Residue replacements in a nanobody against a CENP-V/GFA domain-containing protein

The target, a CENP-V/GFA domain-containing protein: MLEMSHVGSCLCNQVKFSVTNEINTVYHCHCSLCRKQTGTGANAATLVNKDKFEWLSGLELVRTYKKETGFTSSFCSQCGSPVPNLVGTTDFMWIPLGLLDKDIVVLKKLNFCIVSKSNWVNTVDADESYDELPTLNELNILFD

The starting nanobody, numbered sequentially along its chain: EVQLVESGGGLVQAGGSLRLSCVASGISVSGRAIAWYRQPPGNERDWVATIGRVGQYYADSVKGRFTVSRDNAKNTLYLQMNSLEPEDTATYYCWDVLLLIWGQGTLVTVSS

The predicted pose of the binder on its target:
């Protein structure tokens, strides 16, 4: 079986990572924290188990902002790109799709937090949509 | 104390080959992400390659010419450098990606 490995990098190319799992499920999250973290109408991302994630270079440049509520945003201190971070106390790594060096084969598209969608953002065609964030049990089913 | 010690540098003619070693002590190299960087004279350090838990990853400038490998029994990482060019002249360092530990470096000089 061919092992799939996806490499991603920040804007300045110094922070690099790999995901050694197929990335076939993607989501857009419309919550306000995701919009502020990315500066866009939605966070376009996937989640992968941390055991399938590996930093390749530039970890010394990664800085993390953490709100008192636990929301975290990691970024490259040189160029500002949001970079992967562990999601709370889960085993999931958040992977911003825009950092991947090559395209992926998307088999399932999801919308999270659609009740928080900005009025200037078109609805993304998706296979499943959630009013709020999925529960941890739902995330385990969706991304494992 | 965790240490990484590079060796194997030297003077080589363009087109030649050289194998660098990075010997670790105080940690096992098994299952760790270890990177090779290089610093050309008067320039910043550049990423060269990383050997991870799964897979090996290379900068575009060295793909097809350089190979990273690991010998767990000797607790050693290798960088095999083939088809060397003068632009490959640099001090080469190994680097533990998680512990953020540099070795002291080994100088490679490629003459034309």
């Amino acid at each position: 079986m061919l092992e799939m490995s996806h490499v991603g990098s920040c804007l300045c190319n110094q922070v690099k990572f790999s995901v050694t799992n197929e990335i076939n499920t993607v989501y857009h999250c419309h919550c306000s924290l995701c919009r502020k973290q990315t500066g866009t109408g939605a966070n376009a991302a996937t989640l992968v188990n941390k055991d399938k994630f590996e930093w390749l270079s530039g970890l010394e440049l990664v800085r993390t902002y953490k709100k008192e509520t636990g929301f975290t945003s990691s970024f490259c201190s040189q160029c500002g790109s949001p970079v992967p971070n562990l999601v709370g106390t889960t085993d999931f790594m958040w992977i911003p799709l825009g950092l991947l060096d090559k395209d992926i084969v998307v088999l399932k598209k999801l919308n999270f937090c659609i009740v928080s969608k900005s009025n200037w953002v078109n609805t993304v065609d998706a296979d499943e949509s959630y009013d709020e964030l999925p529960t941890l049990n739902e995330l385990n089913i969706l991304f494992d | 104390e965790v240490q990484l010690v590079e060796s194997g540098g030297g003077l080589v003619q363009a087109g030649g080959s050289l194998r660098l070693s990075c010997v670790a002590s105080g940690i096992s190299v098994s299952g760790r992400a270890i990177a090779w960087y290089r610093q050309p004279p008067g320039n910043e350090r550049d990423w060269v390659a990383t050997i991870g838990r799964v897979g090996q990853y290379y900068a575009d400038s060295v793909k097809g010419r350089f190979t990273v490998s690991r010998d767990n029994a000797k607790n050693t990482l290798y960088l095999q450098m083939n088809s060397l060019e003068p632009e490959d002249t640099a001090t080469y360092y190994c680097w533990d990606v998680l512990l953020l530990i540099w070795g002291q470096g080994t100088l490679v000089t490629v003459s034309s």

All structures and outcomes here are computed, not measured in an assay.

1. Computationally, the binder carrying Y57S binds far less favorably than the starting design, which remains the baseline. In CDR2, Tyr57 lies against the target's Val7, Ser18 and Leu56 and hydrogen-bonds to its Ser5. The variant has no reliable placement, probably because serine keeps a hydroxyl but lacks the ring that covers this patch.

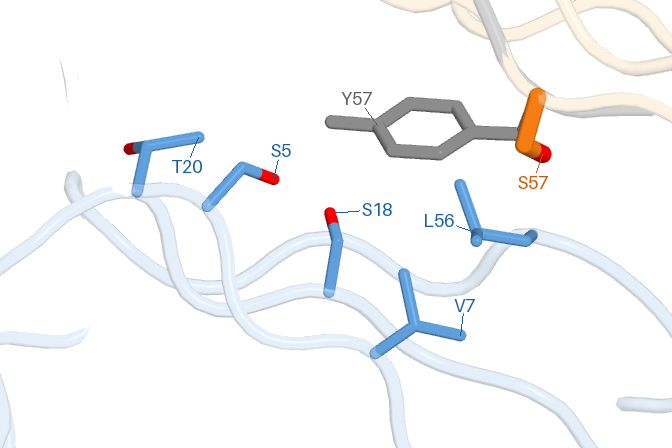
Y57S overlaid on the baseline pose near target Ser5, Val7, Ser18 and Leu56, with the old side chain gray, the new one orange and target residues blue. Each close-up shows one of several predicted models, with close polar atoms joined by dashes; the text counts only contacts that most of the models share.

2. After A33H + T50F + R53Y, the binder is predicted to bind much more loosely. In the baseline, Ala33 of CDR1 rests on target Glu54, while Thr50 of CDR2 contacts target Leu56 and hydrogen-bonds to its backbone. Arg53, also in CDR2, forms a salt bridge with Glu54. The new rings may crowd this strand, but the variant's pose is uncertain and no replacement can be singled out.

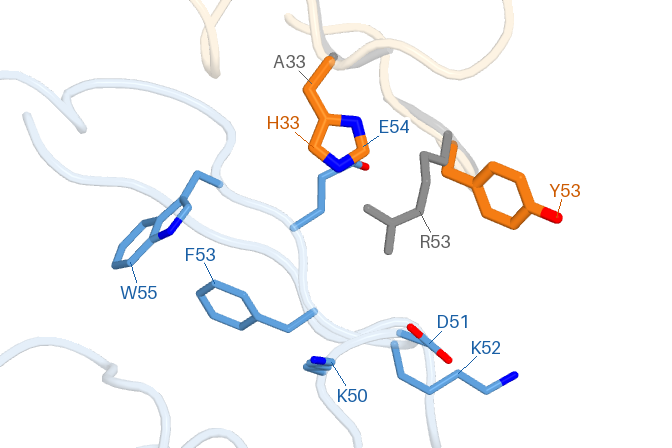
R53Y and A33H overlaid on the baseline pose beside target residues Lys50 to Trp55.

3. Following A33P, the complex is predicted to be about equally stable, and the baseline stays. Proline, compact and nonpolar, rests on target Glu54 as alanine does. Nearby, binder Arg53 loses its hydrogen bond to the backbone of target Phe53, and binder Val54 leaves target Thr20, at no evident net cost.

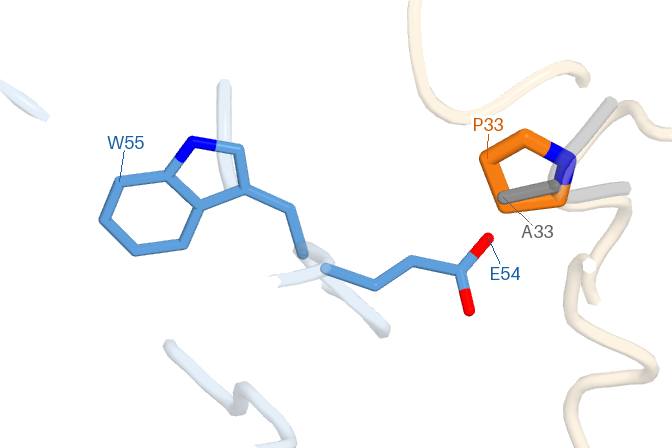
A33P beside target Glu54 and Trp55.

4. The predicted affinity conferred by R53F + V97F + L100I trails far behind that of the baseline. Phenylalanine removes the charge Arg53 offers target Glu54 and enlarges Val97, which sits against target Trp55 from CDR3. Leu100, also in CDR3, only grazes the target. With no dependable pose, the loss cannot be assigned among the three.

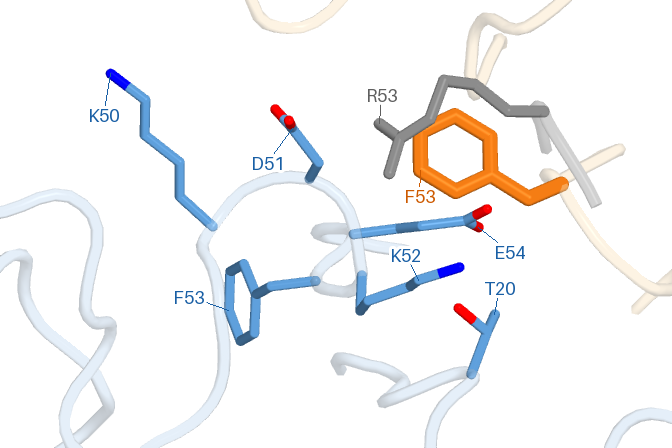
R53F near target Asp51, Phe53 and Glu54.

5. The G52H variant looks, in prediction, like a much worse binder than the baseline. Gly52 of CDR2 just brushes target Glu54, and the variant cannot be placed with confidence. Slight contact need not mean spare room: glycine may fit here because it has no side chain.

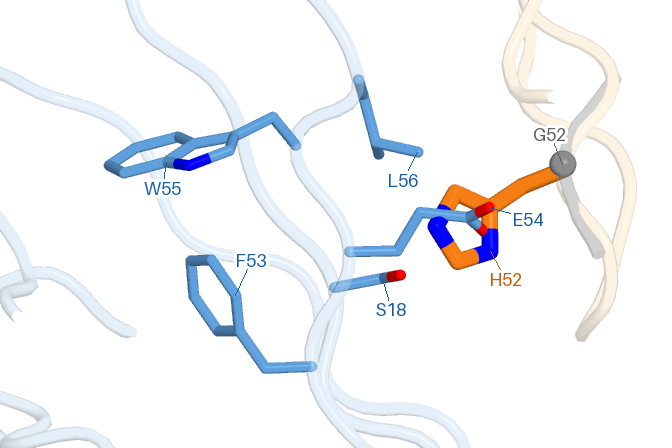
G52H overlaid on the baseline pose near target Glu54, Trp55 and Leu56.

6. Computationally, the binder carrying R53S binds comparably to the baseline, which is retained. Serine gives up the salt bridge with target Glu54 and the hydrogen bonds to the backbone of target Asp51 and Phe53. It keeps its own backbone hydrogen bond to Glu54 and adds another through its hydroxyl. The salt bridge thus appears dispensable, and its removal alone is unlikely to explain variants 2 and 4.

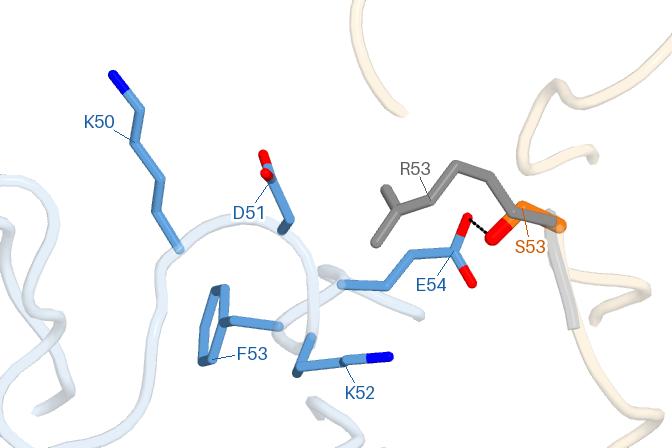
R53S beside target Asp51, Phe53 and Glu54.

7. After G52K, the binder is expected to bind far more loosely, and the replacement is dropped. Lysine could in principle pair with target Glu54, which Gly52 skims, yet no credible pose emerges. Complementary charge seems not to make up for added bulk here.

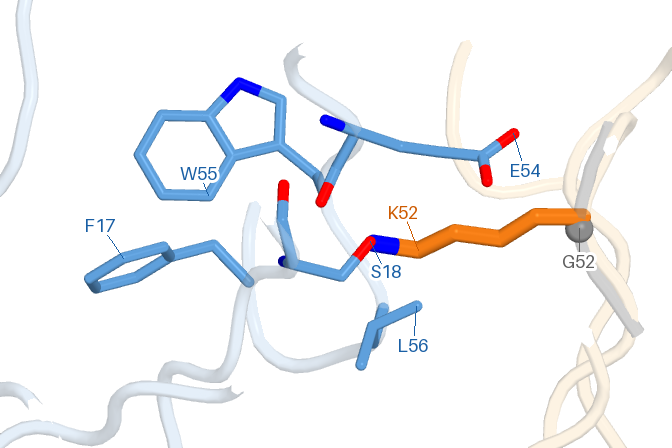
G52K overlaid on the baseline pose near target Ser18, Glu54 and Leu56.

8. Following Y57R, the modelled complex is much less stable, so tyrosine stays. Arginine has length and hydrogen-bond donors, but the variant finds no settled position. Together with Y57S, this suggests that target Val7 and Leu56 favor a broad, uncharged ring over a merely polar or long side chain.

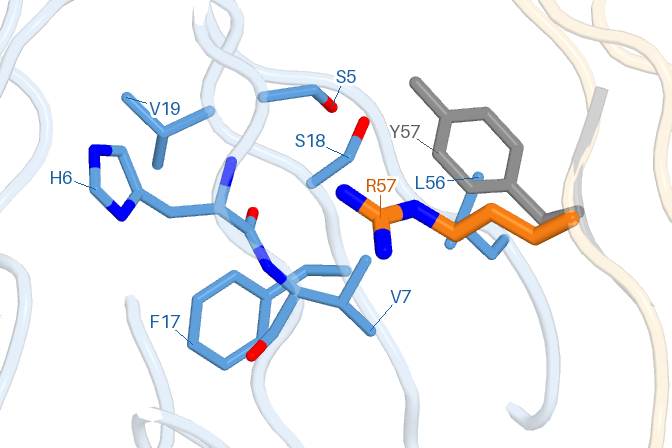
Y57R overlaid on the baseline pose near target Ser5, Val7, Ser18 and Leu56.

9. The computed affinity conferred by A33V + Y57N + L100P falls far short of the baseline's. These replacements add branching beside target Glu54, remove the ring over target Val7 and Leu56, and constrain the CDR3 backbone. The pose is unreliable. Losing Tyr57 could suffice, given variants 1 and 8, but the others may contribute.

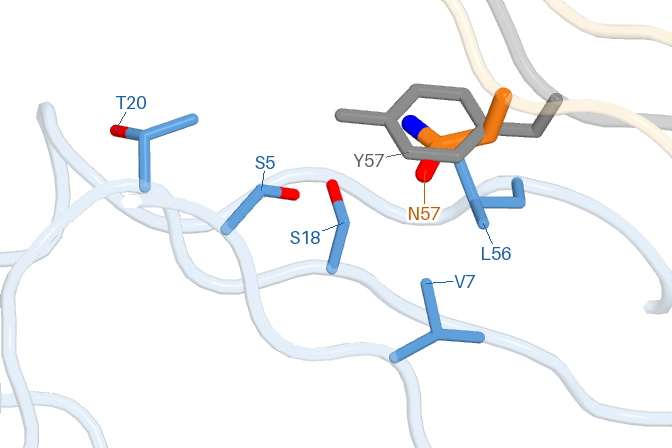
Y57N near target Ser5, Val7, Ser18 and Leu56.

10. The G52N variant is predicted to be a much worse binder than the baseline. Even this modest, neutral side chain next to target Glu54 leaves the pose in doubt. Histidine, lysine and asparagine all fare alike, suggesting that the site needs glycine's small size or its backbone freedom.

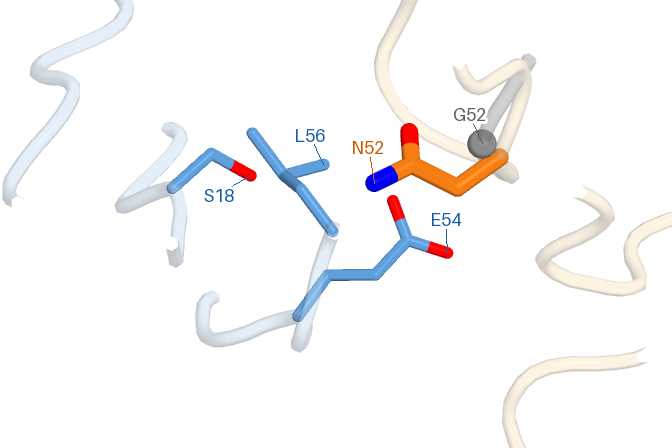
G52N overlaid on the baseline pose near target Ser18, Glu54 and Leu56.

11. Computationally, the binder carrying A33Y binds far less favorably than the baseline and is set aside. No trustworthy pose remains. Since alanine and proline both fit against target Glu54, tyrosine is probably too large for the space.

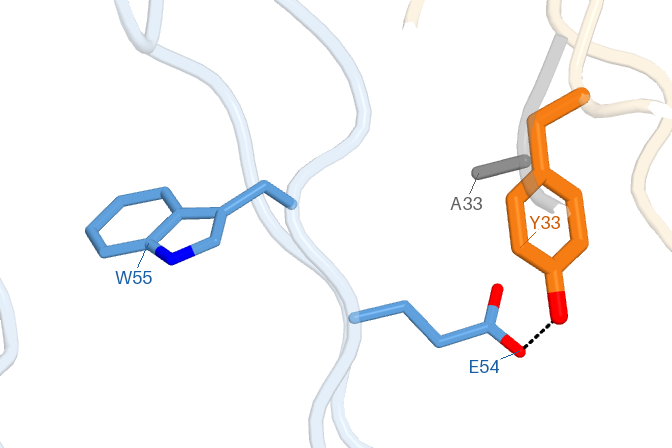
A33Y near target Glu54 and Trp55.

12. After L100I, the binder is predicted to bind more tightly, and this variant becomes the baseline. Leucine only grazes target Leu59 and Glu60, in a helical segment, whereas isoleucine settles against Glu60. Branching closer to the backbone may suit that residue's aliphatic portion. The loss in variant 4 therefore probably involves one or both phenylalanines.

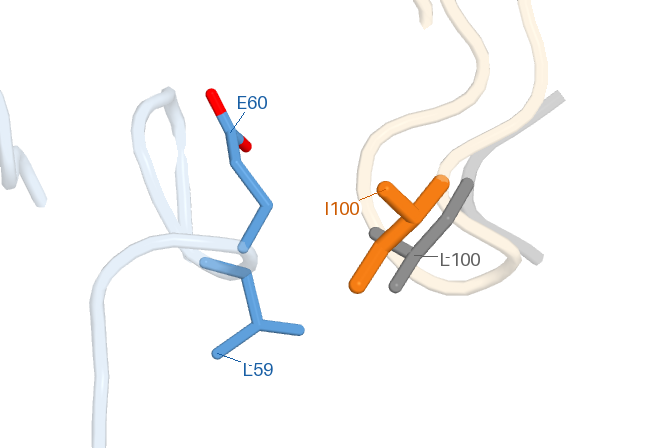
L100I beside target Leu59 and Glu60.

13. Following A33P + R53K + G55F, the complex is predicted to be more stable, and all three replacements enter the baseline. Pro33 trades alanine's contact with target Glu54 for a light touch on target Trp55. Of arginine's interactions, Lys53 keeps only the backbone hydrogen bond to Glu54. In CDR2, Gly55 has no lasting contact, but Phe55 lies against the target's loop residues Ser5 and Thr20. That added surface is a plausible source of the gain, although no variant isolates it.

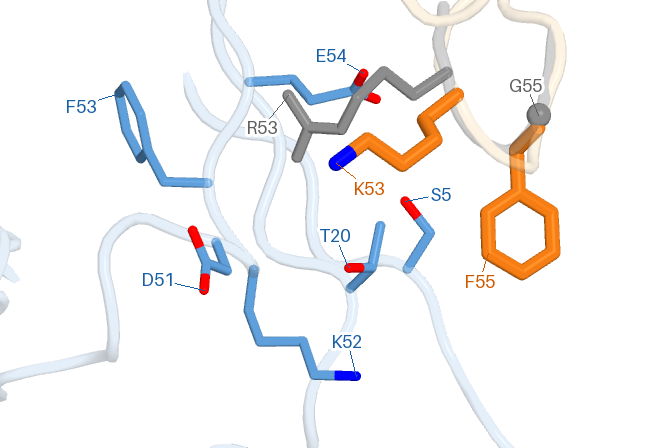
R53K and G55F with target Ser5, Thr20 and Glu54.

14. The predicted affinity conferred by Q56E roughly equals that of the baseline, so glutamine is kept. Neither residue at this CDR2 position makes steady contact with the target, which presumably leaves the new charge with little to act on.

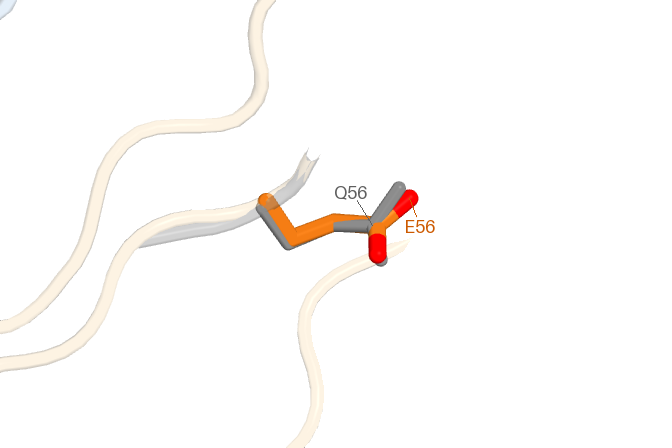
Q56E, with no target residue close enough to be drawn.

15. The T50I + Y57G + I100T variant looks, in prediction, like a far worse binder than the baseline. It removes the Thr50 hydroxyl beside the backbone of target Leu56 and makes the contact with target Glu60 more polar. It also strips away Tyr57, which now covers target Ser5, Val7, Ser18 and Leu56 and hydrogen-bonds to Ser18. The pose is unresolved, and any of these changes could contribute.

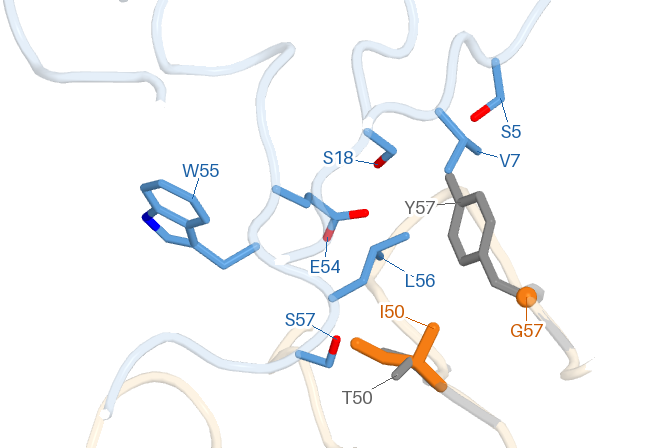
Y57G and T50I overlaid on the baseline pose near target Ser5, Val7, Ser18 and Leu56.

16. Computationally, the binder carrying S30D binds comparably to the baseline, and serine stays. Neither side chain at this CDR1 position engages the target steadily. As with Q56E, an acid outside the contact surface seems to matter little.

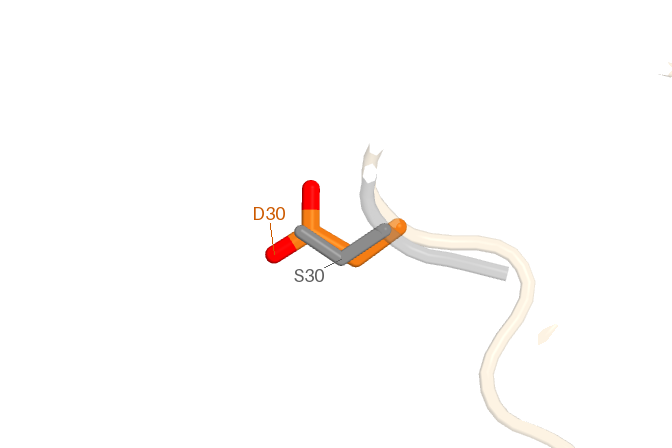
S30D, with no target residue near enough to be shown.

17. After W95N, the binder is expected to bind more tightly, making this variant the baseline. Trp95 of CDR3 lies against target Glu60, whereas asparagine has no persistent target contact. The contacts do not explain the gain, but the tryptophan appears unnecessary.

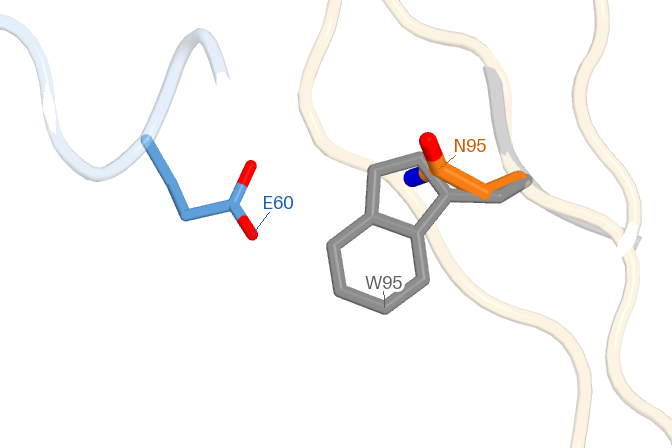
W95N with target Glu60.

18. Following A35F, the modelled complex is far less stable, and the baseline stands. Ala35 of CDR1 lightly touches target Leu56. A ring might seem a good partner for leucine, but the variant has no convincing pose, probably because there is too little room against this strand.

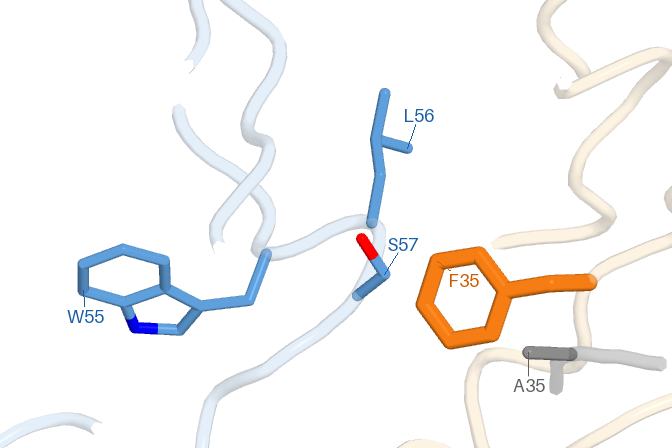
A35F near target Trp55, Leu56 and Ser57.

The best design overall is variant 17, which carries A33P + R53K + G55F + W95N + L100I. It is predicted to bind far better than the starting nanobody, and its interface is modelled with confidence.

Its sequence: EVQLVESGGGLVQAGGSLRLSCVASGISVSGRPIAWYRQPPGNERDWVATIGKVFQYYADSVKGRFTVSRDNAKNTLYLQMNSLEPEDTATYYCNDVLLIIWGQGTLVTVSS

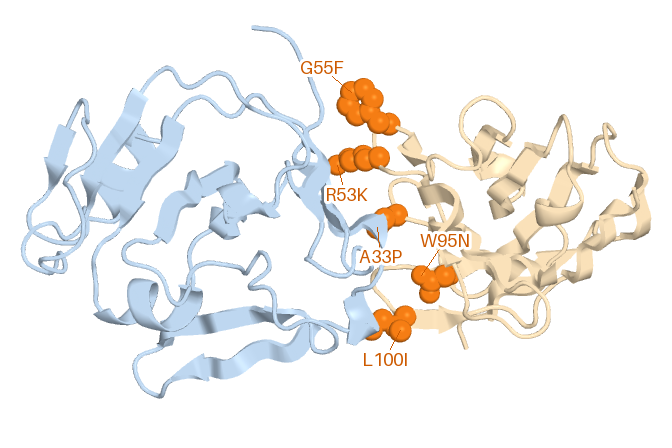
The whole final complex, with the target pale blue, the binder pale orange and the side chains that differ from the start as orange spheres.

The predictions favor a binder that fits closely along the target from Glu54 to Glu60 and covers the neighboring patch of Ser5, Val7, Ser18 and Thr20. Binder Tyr57 appears central, laying its ring over target Val7 and Leu56 and hydrogen-bonding to Ser5 and Ser18. Phe55 extends the aromatic cover to target Thr20. Binder Thr50 and framework Tyr37 hydrogen-bond to the backbone of target Leu56 and Gly58, respectively, and framework Trp47 rests on target Lys16 and Ser57, though none of these is tested alone. Position 53 accepts a polar residue whose backbone bonds to target Glu54, with no salt bridge required.

In CDR3, the favored design places aliphatic Val97 and Leu98 against target Trp55 and Ile100 against target Glu60, with asparagine preferred to tryptophan at 95. The predictions argue against losing the ring at binder position 57, replacing Gly52, or putting large aromatic side chains at 33 or 35. Acids at 30 and 56 are tolerated but bring no predicted benefit.